# Fitting a minibinder to a pentatricopeptide repeat protein

The surface covered by this binder is mostly helical, with nonpolar side chains lying alongside polar and charged ones. It belongs to a pentatricopeptide repeat-containing protein from Rotaria, and the sequence may represent a single domain.

Target: MCDKVLGLFEEITLNLSDVSYTIIFNACAQVSIDRAMKIGRKLLNQIHKNFLNDNKLLTSAINMLMRFGDVSSAENLFQMIQKKNIITYGTMMNGYNINNEPLKSLKLFEDMKRDDINADAIVLIILIGACARIEKSNKRDHAGLDKSLEKEEATSFEFVI

Starting binder, 63 residues: SLLKQFKKYYKITKSPKIKKMFKEVIKLLEKDGDYDPDDGVLSIIKKDIAKDLKKYFGEEEEE

Co-folded model of the target and the binder:
């Protein structure tokens, strides 16, 4: 069933709008099974270069790639976005969290602040998730560094507030 | 729902710094509401965040 529907979309790709790609990428991200990953990547490769200035489309593709575990491709798309906004940064930061790279999420937050983009509730929530993942990683290591890393995490978040 | 979850975790969180973070999030969520414009990406991200909050902060006191 899904193959036939997506195959029909591929047959009419010349008329696909940026909204249609956005909807499909978000659907693929929600399902996150091998078949959806294959279809989502195939459609991403078909995107005309004129659509690469559409931040909403690129953000949906980034979110899809991050949920597939493809951080490198998501980073490449993120670099293509000329005018990043709060949703663009939040999507990347959440993507780093779900791929167990929360330190990159914190670093990206510093970049967001440097660009004079103020955090909203969603970004702050994403930061809390990054801090929590760092704390869990320290517990698994059983190293004496747990308190040092926890202290650095809390200090970084304190600058947000 | 996120608002209810953050109010719950605010009460049980021991760290003063994390309580301050939760307080700011609660303040923004009350001001902007429980964000539900139909933005598909934000909806997916909210779901991820809710799972993380329960996993990492809910395990201290199970419901």
């Amino acid at each position: 069933m899904c193959d036939k529907v997506l195959g029909l979309f591929e047959e009419i790709t010349l008329n696909l709008s940026d909204v249609s790609y956005t909807i499909i990428f978000n659907a693929c991200a929600q399902v996150s099974i091998d078949r959806a990953m294959k279809i989502g990547r195939k459609l991403l490769n078909q995107i005309h270069k004129n659509f690469l200035n559409d931040n909403k489309l690129l953000t949906s593709a980034i979110n899809m790639l991050m949920r597939f575990g493809d951080v490198s491709s998501a980073e490449n798309l993120f670099q293509m976005i000329q005018k990043k906004n709060i949703i663009t940064y939040g999507t990347m930061m959440n993507g780093y969290n779900i791929n167990n790279e929360p330190l990159k999420s914190l670093k990206l937050f510093e970049d967001m602040k440097r660009d004079d983009i103020n955090a909203d509730a969603i970004v702050l929530i994403i930061l809390i998730g990054a801090c929590a993942r760092i704390e869990k990683s320290n517990k698994r290591d059983h190293a004496g560094l747990d308190k040092s890393l926890e202290k650095e995490e809390a200090t970084s978040f304190e600058f947000v507030i | 729902s996120l608002l209810k979850q953050f109010k719950k975790y605010y009460k049980i969180t021991k760290s003063p710094k994390i309580k301050k973070m939760f307080k700011e999030v609660i303040k923004l969520l009350e001001k902007d509401g429980d964000y539900d414009p139909d933005d598909g990406v934000l909806s997916i991200i909210k779901k991820d965040i809710a799972k993380d909050l329960k996993k990492y902060f809910g395990e201290e006191e199970e419901e």

All structures are modelled, and every statement about binding is a prediction from the modelled interface, with nothing measured. Edits always refer to the binder, and each mutant is made from and compared with the current lead, the best design so far. That is initially the starting binder, which has no reliable placement on the target.

## Y56F

Y56F leaves predicted affinity about the same. It removes a hydroxyl from an aromatic ring in binder helix 3, but neither version docks convincingly, so there are no contacts to compare.

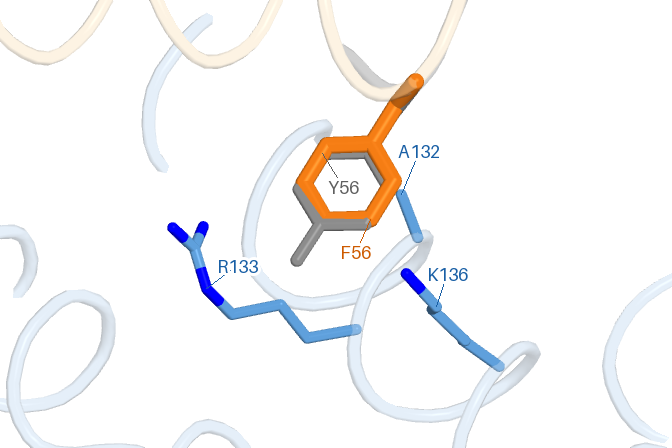
Y56F near target A132, R133 and K136, with the old side chain gray, the new one orange and target residues blue. Here and below, any dashes link polar atoms that lie close in one sampled model; some don't hold up in repeat predictions, and the text doesn't count them.

## K17T, V25I and Y35V

Together, K17T and V25I in helix 2 and Y35V in a loop make little difference to predicted binding. The binder's placement remains uncertain, and none of the edits is kept.

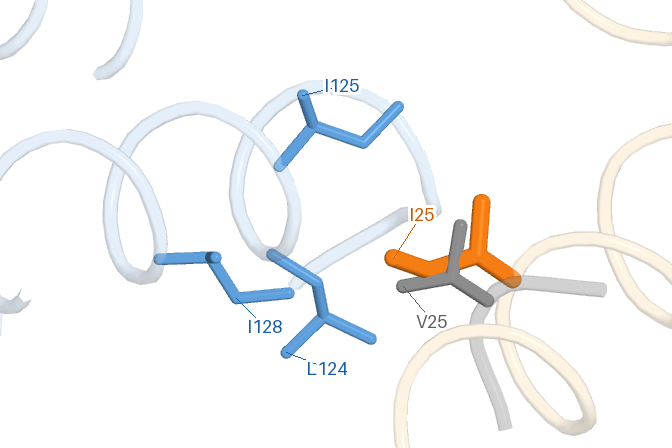
V25I with target L124, I125 and I128.

## V25E, L29I and D39K

The mutant carrying V25E, L29I and D39K is expected to be a weaker binder. It adds an acid and reshapes a nonpolar side chain in helix 2, and reverses a loop charge. Without a trustworthy pose, the cause cannot be assigned.

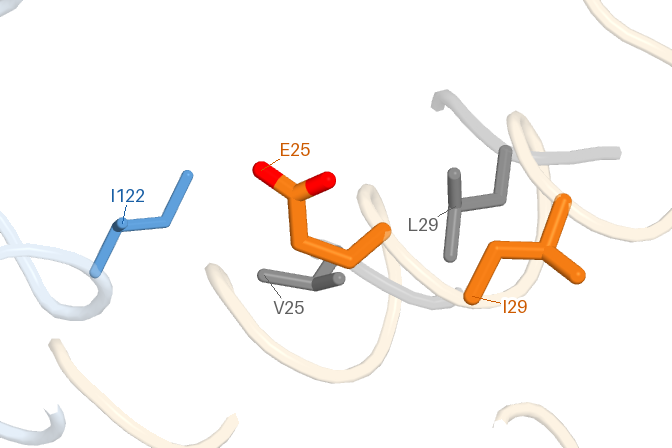
V25E and L29I with target I122, the old binder overlaid on the new pose.

## M21L

With M21L, predicted affinity rises sharply. The binder now adopts a well-defined pose, in which L21 of helix 2 rests against target L127, I128 and F159. Leucine is branched and less flexible than methionine, and plausibly fits this hydrophobic patch more snugly. This mutant becomes the current lead.

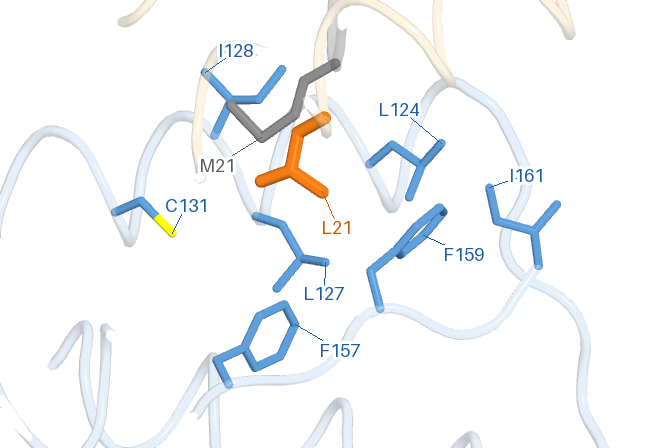
M21L among target L124, L127, I128, C131, F157, F159 and I161.

## Y56F with L21 in place

On this lead, Y56F is predicted to weaken binding greatly. Binder Y56 lies against target A132, R133 and K136, whereas the F56 mutant has no dependable pose. No hydrogen bond from the hydroxyl is evident, so the contacts do not explain the loss.

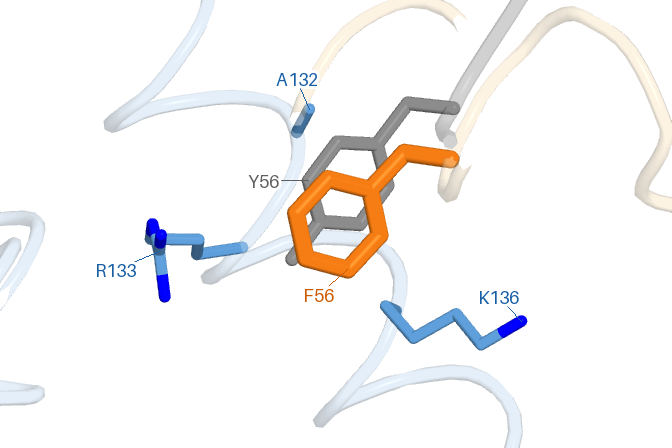
Y56F beside target A132, R133 and K136.

## I18N

Predicted affinity falls steeply with I18N. In helix 2, I18 touches target C131, A132 and E135, while asparagine makes no lasting contact. Binder S15 also loses its hydrogen bond to target E135, and L21 leaves target L127 and F159, although binder L29 gains contact with target A121. The polar amide probably cannot replace a hydrophobic anchor that steadies its neighbours.

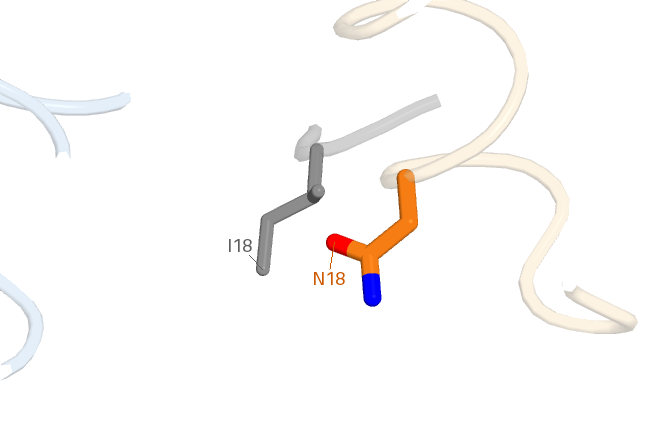
I18N, with the old binder overlaid on the new pose and no target residue near enough to draw.

## K17L, I44Q and I49Q

Combining K17L, I44Q and I49Q is predicted to strengthen binding. In helix 2, K17 touches target F157 and hydrogen-bonds to its backbone. Leucine gives up that bond but lies against both C131 and F157.

In helix 3, I44 rests on target Q30 and R67. Glutamine stays against R67 and forms hydrogen bonds with N63, R67 and the N26 backbone, while its own backbone also bonds to R67. Binder Q49 preserves the isoleucine's contact with target I125, adds I126 and hydrogen-bonds to the I122 backbone. Elsewhere, binder K20 reaches target I161, while L21 and D48 lose their packing against target F159 and N94, respectively.

The amides appear to suit polar partners that isoleucine cannot hydrogen-bond to, but no single edit can take the credit. All three pass into the current lead.

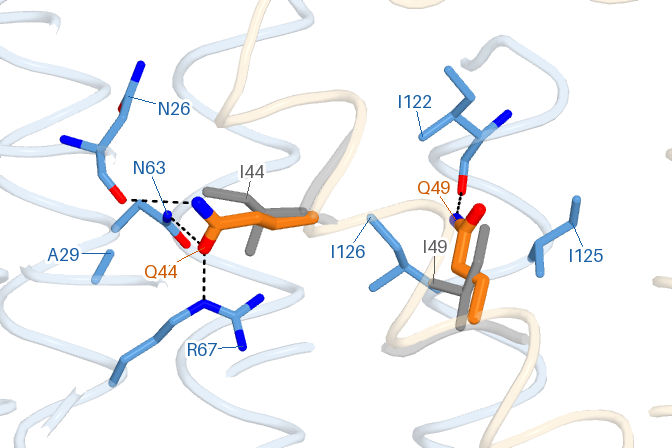
I44Q and I49Q with target N26, A29, N63, R67, I122, I125 and I126.

## S43G

S43G is expected to give a weaker binder. Neither residue holds a contact with the target, and binder L21 even gains one with target I161, so contacts offer no explanation. Glycine's flexibility may destabilize helix 3.

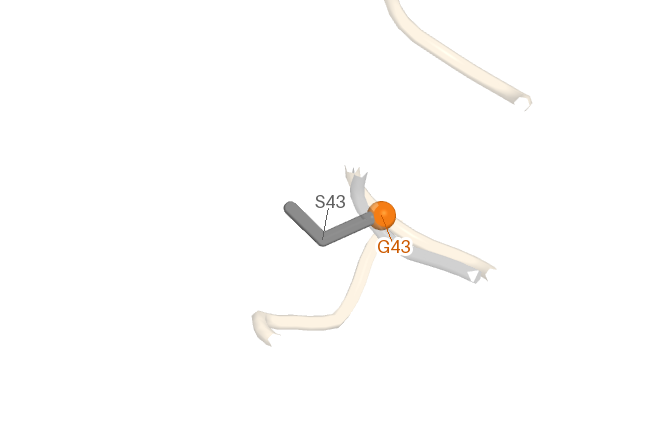
S43G, with no target residue close enough to show.

## V25A, L29F and Y56F

When V25A, L29F and Y56F are combined, predicted affinity falls a long way. Binder V25 covers target L124 and I125, but alanine reaches only L124. F29 sits against target A121, which leucine only grazes, and F56 keeps the tyrosine's partners.

Binder I18 loses target A132, and the Q44 backbone loses its bond to target R67. Q49 trades its bond to the target I122 backbone for one to N94, and binder L28 gains target L124. This mutant alone cannot show which edit is responsible.

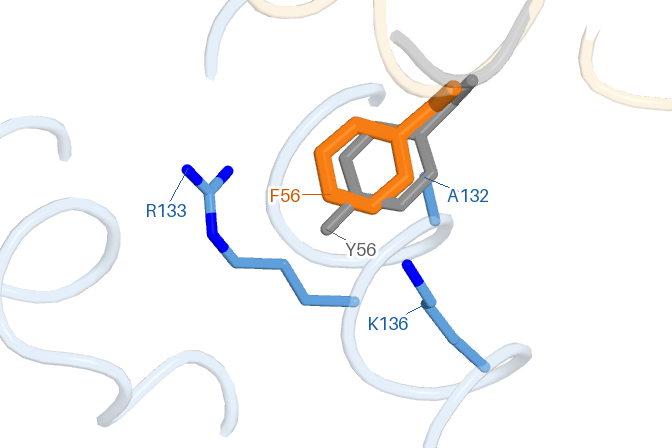
Y56F in the combined mutant, with target A132, R133 and K136.

## L29F

By itself, L29F leaves predicted binding essentially level. The larger ring at this helix 2 position makes fuller contact with target A121, yet brings no evident benefit, and the lead keeps leucine.

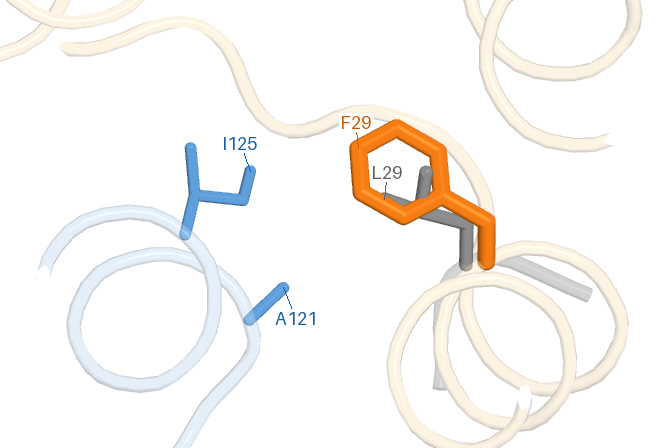
L29F near target A121 and I125.

## L21F

L21F is expected to make a far weaker binder. Both side chains contact target L127 and I128, so the partners alone do not account for it. Since methionine also fares poorly here, the site probably selects for leucine's size and shape as well as for nonpolar character.

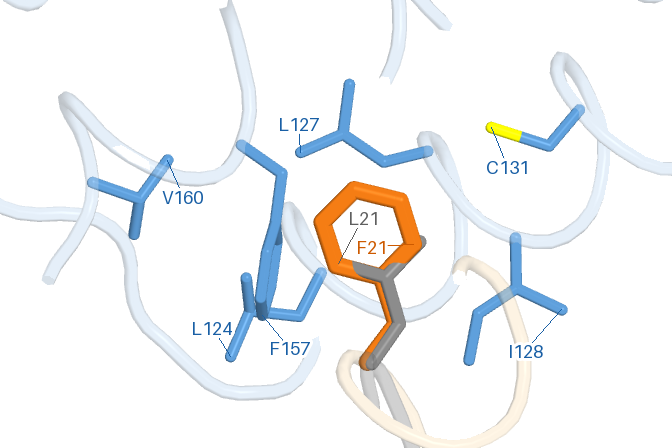
L21F among target L124, L127, I128, C131, F157 and V160.

## Y56F with L17, L21, Q44 and Q49 in place

This time Y56F barely alters predicted affinity. The ring still meets target A132, R133 and K136, though the binder Q44 backbone loses its bond to target R67. The hydroxyl seems dispensable in this lead, so the earlier loss may reflect a more fragile interface. Tyrosine stays.

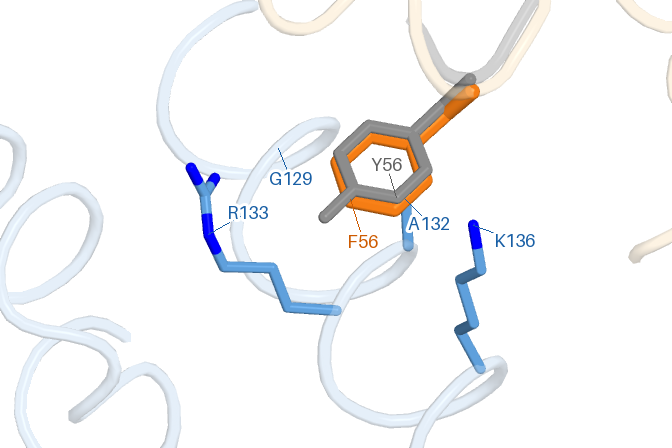
Y56F with target G129, A132, R133 and K136.

## V25A

V25A alone is predicted to weaken binding substantially. Alanine again keeps target L124 and loses I125. Binder Q44 loses its hydrogen bonds to target N26 and R67, and new contacts from binder L2, L28 and Q49 to target I125, L124 and N94, respectively, do not compensate. The smaller side chain probably leaves a gap that lets the interface shift. This edit could by itself account for the loss with V25A, L29F and Y56F.

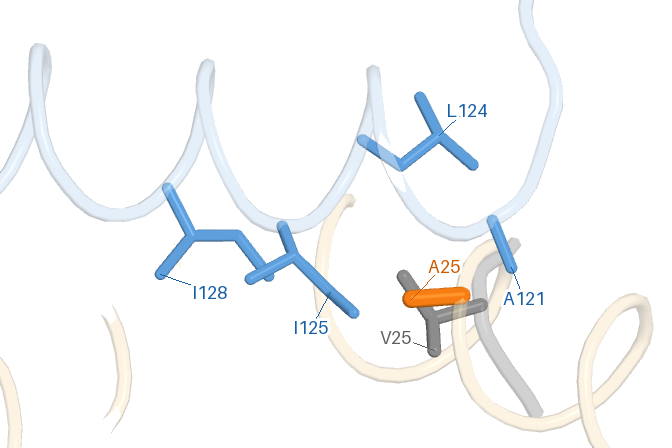
V25A with target A121, L124, I125 and I128.

## L53M

Predicted affinity holds roughly steady with L53M. From helix 3, leucine touches target I125, and the longer methionine also reaches I128, while binder Q44 loses its bond to the target N26 backbone. Either nonpolar residue seems acceptable, and the lead is unchanged.

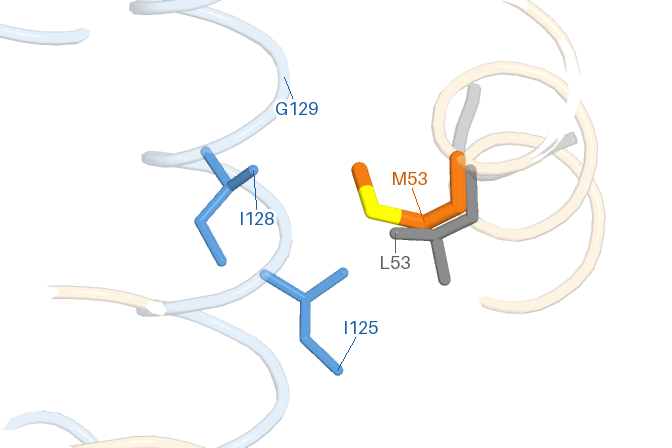
L53M beside target I125, I128 and G129.

## K47E

K47E has no appreciable effect on predicted binding. In helix 3, lysine only brushes target Q30 and glutamate makes no persistent contact, which may be why the charge reversal is tolerated. It is not carried forward.

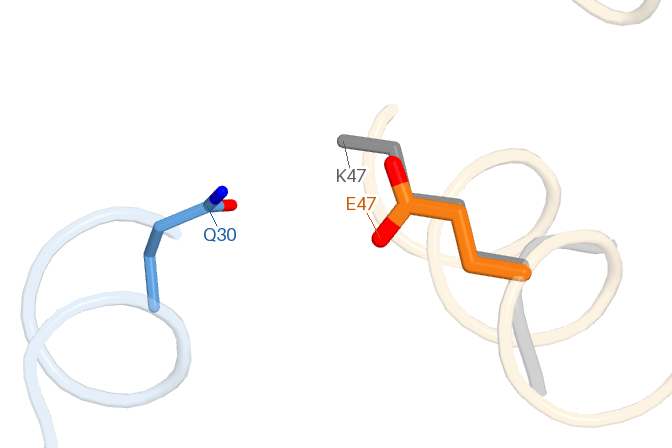
K47E near target Q30.

## L17F, D38M and Q49L

Together, L17F, D38M and Q49L are expected to produce a much weaker binder. F17 keeps target C131 and F157 and adds E153, while loop position 38 stays clear of the target. L49 still touches target I125 and I126 but cannot form glutamine's bond to the I122 backbone. Binder I18 and K20 lose target A132 and I161, respectively. Crowding at position 17 and the missing hydrogen bond are both plausible causes, but neither is isolated.

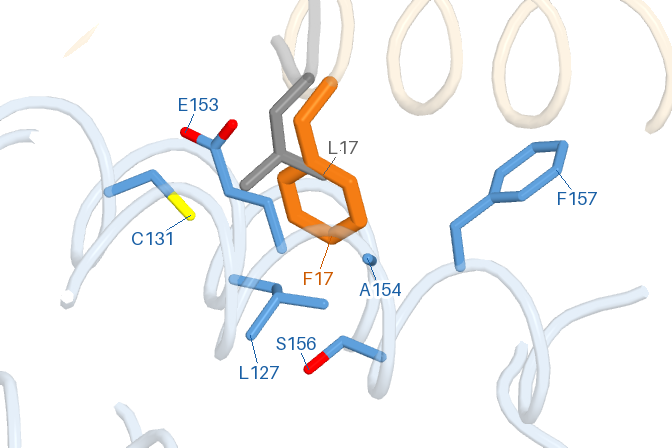
L17F with target L127, C131, E153, A154, S156 and F157.

## The final design

The best design overall carries K17L, M21L, I44Q and I49Q. It has a confidently modelled interface and is expected to be a far stronger binder than the starting sequence.

Final binder: SLLKQFKKYYKITKSPLIKKLFKEVIKLLEKDGDYDPDDGVLSQIKKDQAKDLKKYFGEEEEE

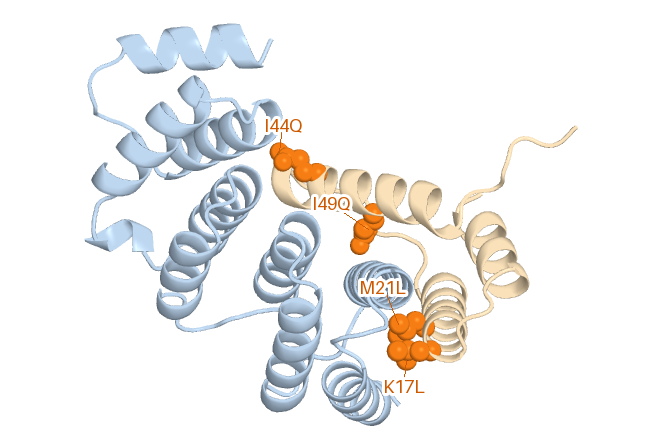
The final complex, with the target pale blue, the binder pale orange and side chains that differ from the start as orange spheres.

## What this target wants

The predictions favor closely fitted aliphatic side chains on binder helix 2: I18 against target C131 and A132, L21 against L127 and I128, and V25 across L124 and I125. Binder L17 extends this face to target F157, and F6, F22, L53 and F57 add cover over target I125 and I128.

Along helix 3, the favored design pairs polar groups with polar partners. Binder Q44 bonds to target N26, N63 and R67, and Q49 to the I122 backbone, although these glutamines and L17 are supported only as a group. Binder D48 and D52 form salt bridges with target R67 and R133, but are untested by edits. Tyrosine is the safer ring at binder position 56, while positions 29, 47 and 53 tolerate the substitutions tried.

The predictions argue against asparagine at binder position 18, methionine or phenylalanine at 21, alanine at 25 and glycine at 43. They reward fit, and added bulk or an extra contact does not by itself raise predicted affinity.